User: The target is cob(I)yrinic acid a,c-diamide adenosyltransferase from Veillonellaceae.

Target sequence: MDTGFIHIYYGNGKGKTTAAVGLAVRCAGRGGQVWFAQFLKAGNTGELTIFSRIPEITVWRAGGPSKFTSQMTAAERLQTAARQNRLWRRLLHHCHEAPPDLLVLDELLVAMSLGFIPEKEIIRFFHTKPPQTEIVLTGHTPSRKLLAAADYISQITAVKHPFTRGIPARIGIEK

Starting minibinder: NLPSVDEFYDRALEALDRLDAIQRLAEGFGPDSPIAKAVKAILDGMREVLAAIGKEYFRQVAAAQ

The predicted pose of the binder on its target:
Amino acid sequence: MDTGFIHIYYGNGKGKTTAAVGLAVRCAGRGGQVWFAQFLKAGNTGELTIFSRIPEITVWRAGGPSKFTSQMTAAERLQTAARQNRLWRRLLHHCHEAPPDLLVLDELLVAMSLGFIPEKEIIRFFHTKPPQTEIVLTGHTPSRKLLAAADYISQITAVKHPFTRGIPARIGIEK
Amino acid sequence: NLPSVDEFYDRALEALDRLDAIQRLAEGFGPDSPIAKAVKAILDGMREVLAAIGKEYFRQVAAAQ
């Protein structure tokens, strides 16, 4: 029985995206087809360079400004919302047409919490997805409805972090 | 009369991408050149108009429900 399950990686700790990258590599290493979708991210991260060399991994990107939402102009917010919705709509369409074995939706829960992607669209997708497709969502704390719909729930909690000492994100480690 | 939310977002992105392309042409003369600065100022105004249209669109979508 090739039933795909739903994973949520959430929390304020480092590791949500890294765990999803690890699963993508594992799935691709066994010949599985992986779609790795990045919501909200504006620039390249180190894993994209490696993913470009892996035929089983297809990267989907929305783009967006690298600034916080509170710093966005109204036009920047409109552009960001439109990009996230275009990515979401394209993923849904292609997934129903020719689904992957694993669909990673990196930062989708952040896009939802910012009001760019409606929660009910995510829940509807959980009920309408191709049955064989494994799904991973990452982001901030999801609602009770999203938690109840998931099969795997992993909370990553920051116990200690150099940011509290003023050390910024480092190339090759956080980005 | 109102386009769907998907159609609205697609058209808004197309418009914003075209403004970005015009800005990139002007920046070819130097991003700090007088022409690049003048073009950016005009395009920022047009971006604000698009944002206002979007605000009105979503207000009317909410009212139609």

Model: All structures and binding outcomes here are computed predictions, not measurements.

User: What does Y9W/L50I do to the binder in the first round?

Model: Predicted affinity increases greatly, and this becomes the parent sequence. On helix 1, W9 lies against the target's L78, A81, A82 and N85, as tyrosine does. On helix 2, either residue at 50 only grazes target L78. Elsewhere, binder D6 gains a backbone hydrogen bond to target R89, while binder D17 gains a hydrogen bond to target Q79 and a salt bridge to R83. These may explain the gain, but neither mutation can be credited alone.

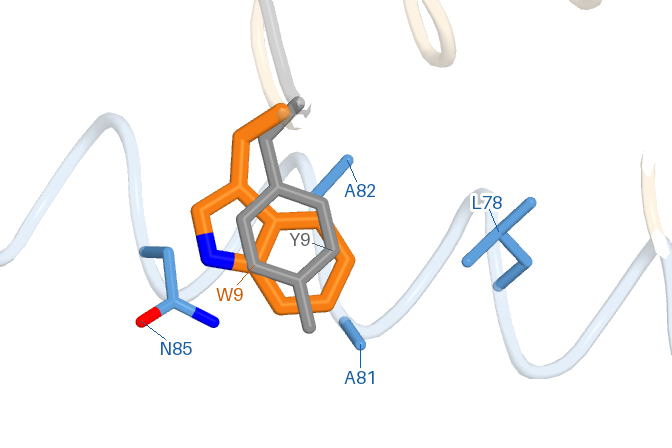
Y9W beside target L78, A81, A82 and N85, with the old side chain gray, the new one orange and target residues blue. These views use one predicted model apiece and draw its polar contacts as dashes; the discussion ignores those that don't recur across predictions.

User: What about D6Q/A51H?

Model: This variant is predicted to bind far more weakly, and the model cannot place it reliably. Glutamine lacks the charge for D6's salt bridge to target R89, and histidine may crowd the spot where the small A51 meets target A74 and A75.

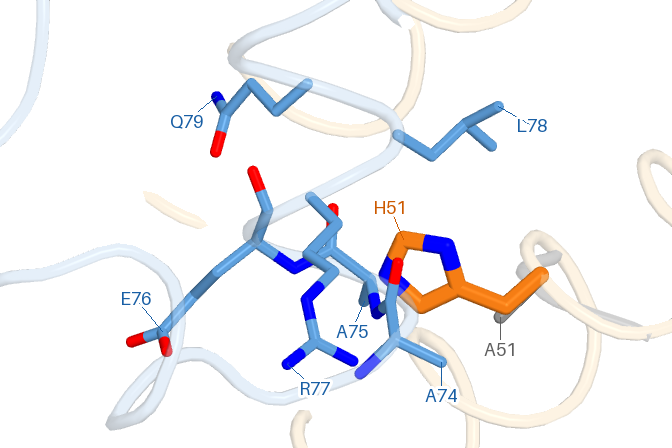
A51H overlaid on the parent pose, near target A74 and A75.

User: How does W9Y/L16F fare?

Model: It is expected to be a much weaker binder, with no dependable pose. In the parent sequence, L16 rests against target L78 and Q79, where a rigid ring may fit poorly. Tyrosine fits position 9 in the starting design, so L16F is the likelier cause.

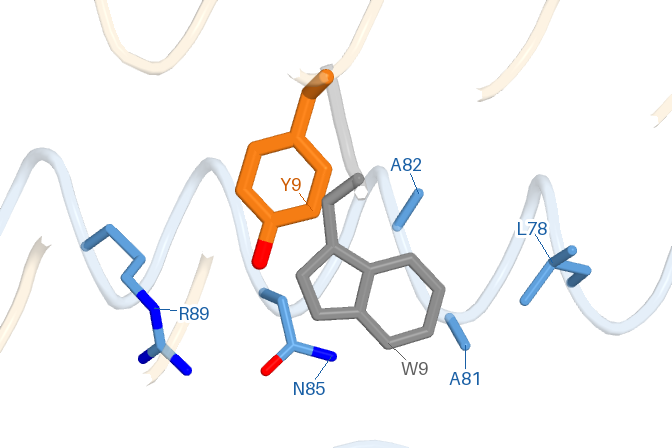
W9Y with target L78, A81, A82 and N85.

User: And W9E/D20Y?

Model: Predicted affinity decreases sharply, leaving the binding mode uncertain. Glutamate would put a charge on the target's mostly nonpolar patch around L78, A81 and A82, while tyrosine may disrupt D20's hydrogen bond to target Q79.

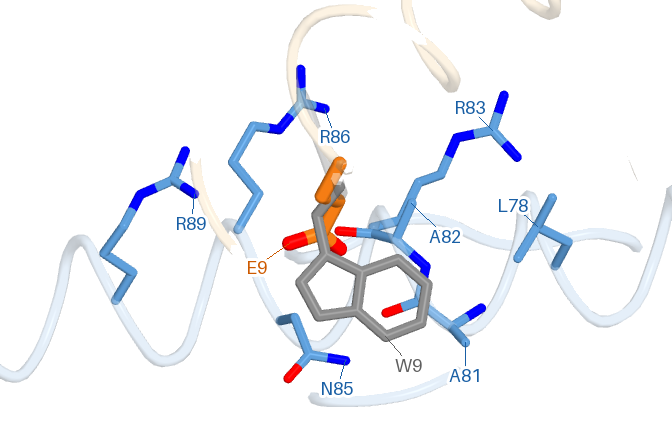
W9E overlaid on the parent pose, near target L78, A81, A82 and N85.

User: What happens with D6N/A15P?

Model: The pair is expected to hurt. The neutral N6 still touches target R89 and hydrogen-bonds to target E121, but loses the salt bridge and backbone hydrogen bond to R89. Binder position 15 has no steady target contact either way, though proline may distort helix 1. A new salt bridge from binder D20 to target R83 apparently does not compensate.

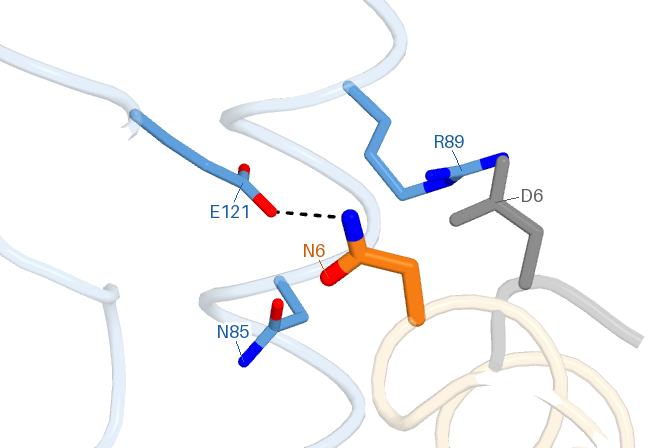
D6N with target N85, R89 and E121.

User: What does D10W/F58L do?

Model: By the model, it is far less likely to bind, and no clear pose emerges. Tryptophan removes the acid that pairs position 10 with target R89. F58 only brushes target L78, so any cost of leucine might lie in the binder's own packing.

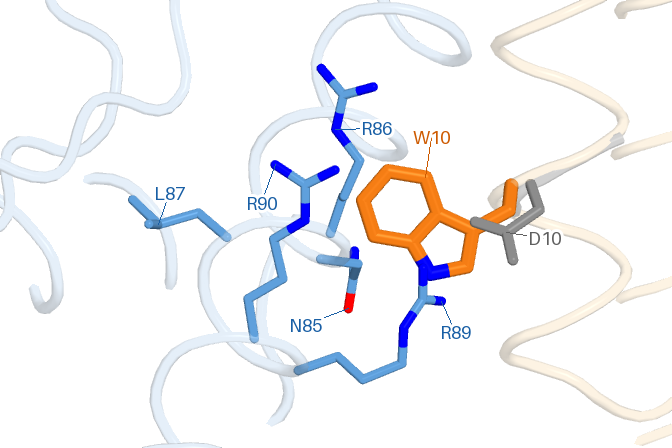
D10W overlaid on the parent pose, near target R86, R89 and R90.

User: How about L16M/F58W?

Model: Predicted affinity falls steeply, with no trustworthy complex to inspect. Flexible methionine may fit target L78 and Q79 less snugly than leucine, and tryptophan adds bulk to helix 2 at the edge of the interface.

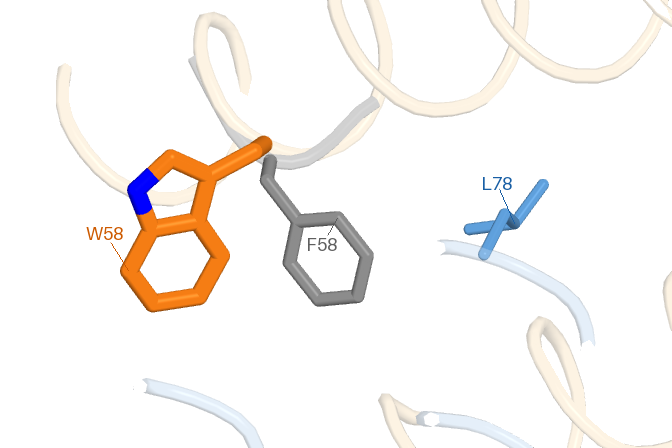
F58W overlaid on the parent pose, near target L78.

User: And a round with L16T/D17Y?

Model: This is expected to hurt badly, and the binder's placement is unresolved. Threonine offers target L78 less nonpolar surface and suits helices less well than leucine. Tyrosine cannot keep D17's salt bridge to target R83 and may also lose its hydrogen bond to Q79.

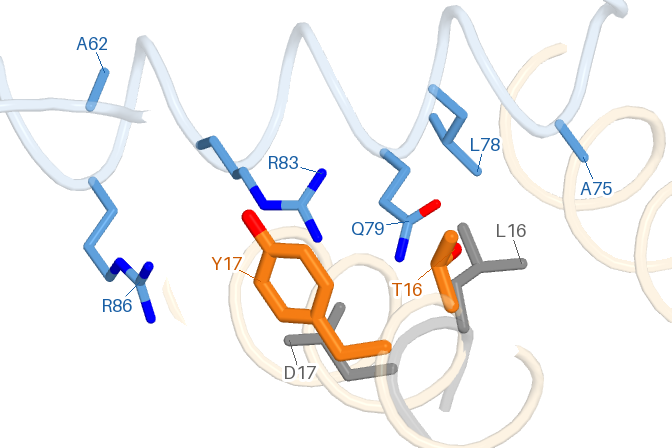
L16T/D17Y overlaid on the parent pose, near target L78, Q79 and R83.

User: What comes of D6Q/W9S?

Model: Much weaker binding is predicted, without a reliable pose. Serine is too small to cover the target surface from L78 to N85 as W9 does, and glutamine again removes a negative charge facing target R89.

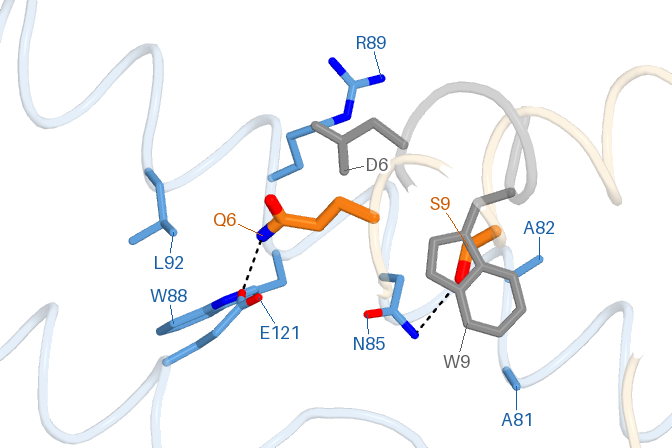
D6Q/W9S with target A81, A82, N85 and R89.

User: What about D17L/R47M?

Model: The model rates it far less likely to bind and settles on no arrangement. Leucine cannot make D17's polar bonds to target Q79 and R83. On helix 2, R47 leans on target A75, a contact methionine might not reproduce.

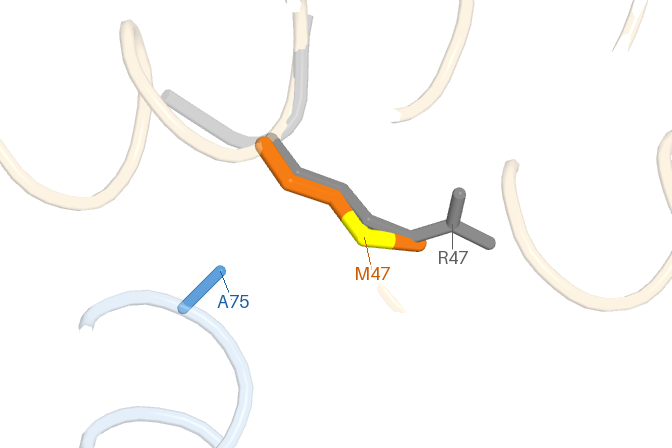
R47M overlaid on the parent pose, near target A75.

User: How does W9T/L13W do?

Model: Predicted affinity decreases greatly, and the contacts become uncertain. Threonine removes the broad ring at 9. Tryptophan may be too large at 13, where leucine nestles among target A82, R83 and R86, whose arginine stems offer nonpolar surface.

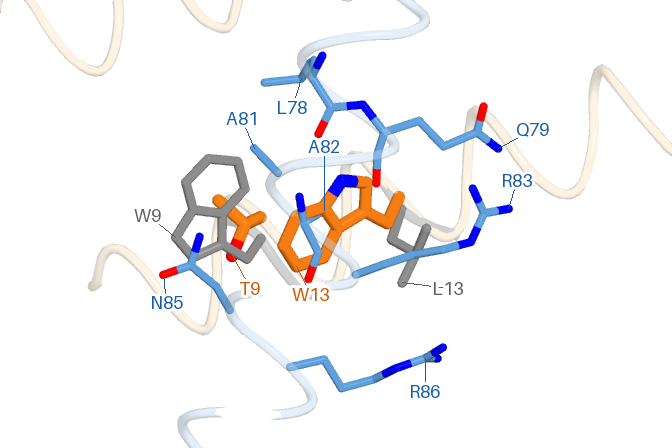
W9T/L13W overlaid on the parent pose, near target L78, A82, R83 and R86.

User: And L13F/D20P?

Model: A far weaker binder is expected, with no convincing pose. Phenylalanine may crowd the same site beside target A82. Proline cannot mimic D20's hydrogen bond to target Q79 and may bend helix 1, so the ring's own effect is unclear.

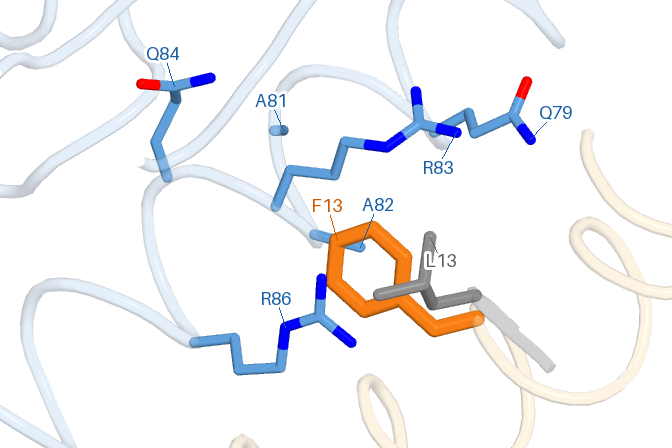
L13F overlaid on the parent pose, near target A82, R83 and R86.

User: What does R47L/A51M do?

Model: It is predicted to bind much more weakly and cannot be positioned with confidence. Both mutations alter where helix 2 meets the target, R47 at A75 and A51 at A74 and A75. Like histidine earlier, methionine may need more room than position 51 allows.

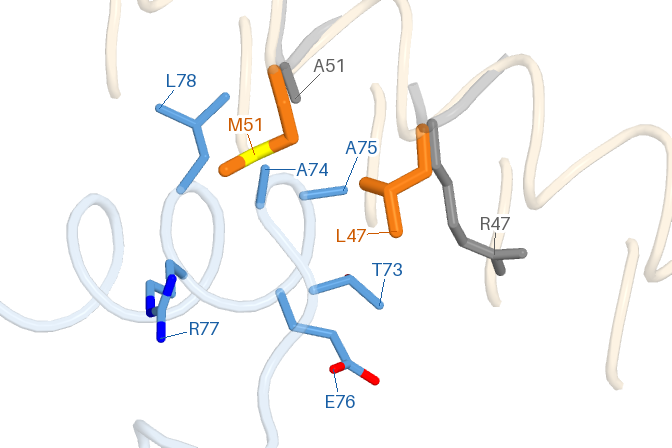
R47L/A51M overlaid on the parent pose, near target A74 and A75.

User: How about W9Y/E48N?

Model: Predicted affinity increases, and this becomes the parent sequence, retaining L50I. Y9 covers target L78, A81, A82 and N85 just as W9 does, and neither residue at binder position 48 steadily touches the target. The contacts therefore do not explain the gain. Removing a charge from helix 2 might act indirectly, but the two mutations cannot be separated here.

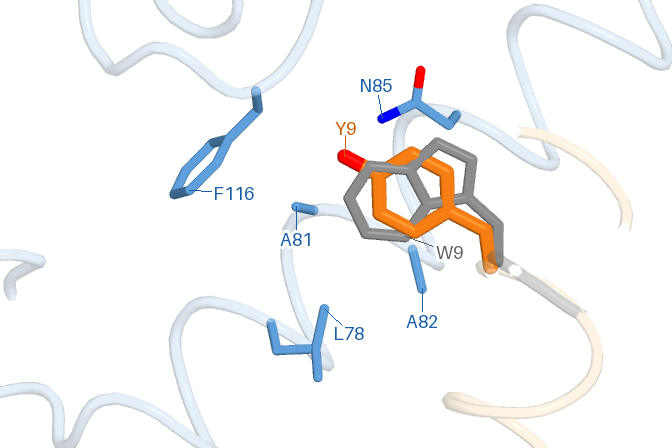
W9Y with target L78, A81, A82, N85 and F116.

User: What happens with D6A/R47K?

Model: These mutations are expected to hurt greatly, leaving no dependable pose. Alanine gives up the salt bridge to target R89. Lysine keeps the positive charge at 47, though it may sit differently against target A75.

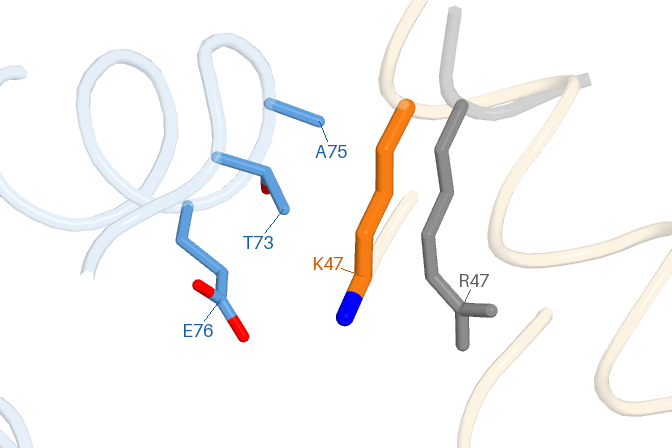
R47K overlaid on the parent pose, near target T73, A75 and E76.

User: And D6W/F8M?

Model: Binding is far less likely, by the model, and the complex is poorly defined. F8 only skims target L78, though it could support the binder's fold. Tryptophan, like every replacement tried at 6, removes the charge paired with target R89, a plausible shared cause.

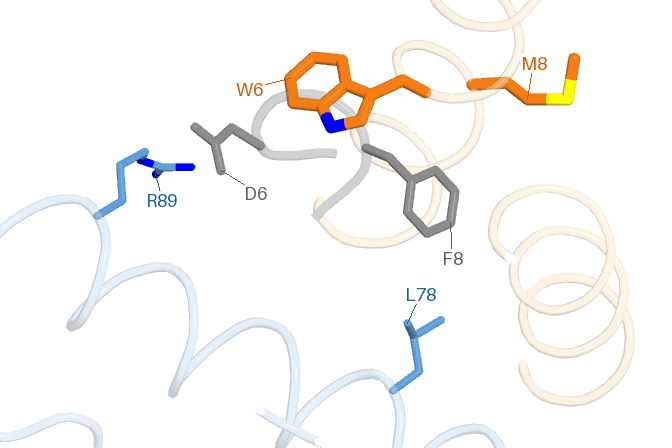
D6W/F8M overlaid on the parent pose, near target L78 and R89.

User: How does R11L/L16F fare?

Model: Predicted affinity drops sharply, with no reliable placement. R11 has no lasting target contact, whereas L16 sits against target L78 and Q79. Both variants carrying L16F fare poorly, suggesting the ring fits badly, although R11L could also affect the fold.

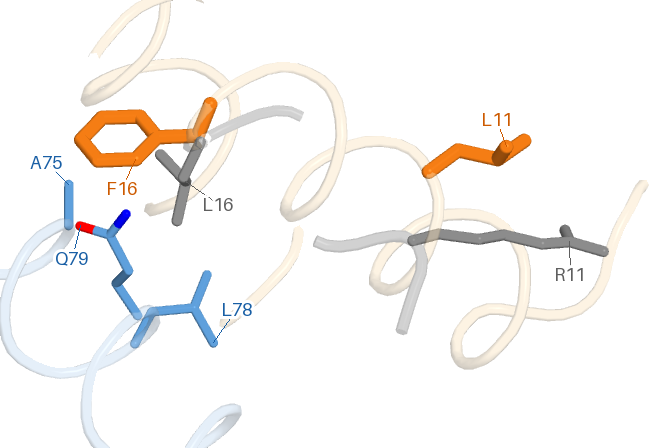
R11L/L16F overlaid on the parent pose, near target A75, L78 and Q79.

User: Which design is best overall, and what does this target want?

Model: The best comes from the W9Y/E48N round: NLPSVDEFYDRALEALDRLDAIQRLAEGFGPDSPIAKAVKAILDGMRNVIAAIGKEYFRQVAAAQ

It is predicted to bind far more tightly than the start. With tyrosine restored at 9, the only difference is E48N/L50I. Neither position makes substantial target contact, so their joint benefit is presumably indirect.

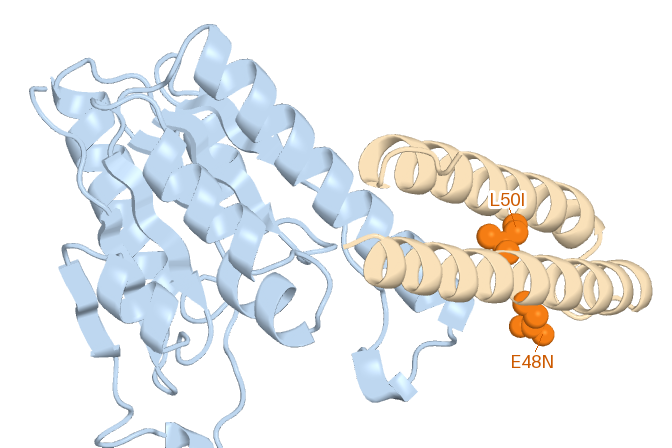
The final complex, with the target pale blue, the binder pale orange and the side chains changed by E48N/L50I as orange spheres.

The predictions favor a binder whose helix 1 presents a nonpolar center flanked by acids. An aromatic residue at 9, tyrosine or tryptophan, covers target L78, A81, A82 and N85. Alanine at 12 meets target L78, leucine at 13 fits among target A82, R83 and R86, and leucine at 16 rests on target L78 and Q79. Aspartates at 6 and 10 pair with target R89, one at 17 engages target Q79 and R83, and one at 20 hydrogen-bonds to Q79. Helix 2 adds arginine at 47 against target A75 and a small alanine at 51 against target A74 and A75.

They disfavor removing those acids, putting small or charged residues at 9, adding bulk at 13 or 51, replacing L16 or R47, and placing proline in helix 1. Because every round pairs two mutations, each preference for a single position remains an inference.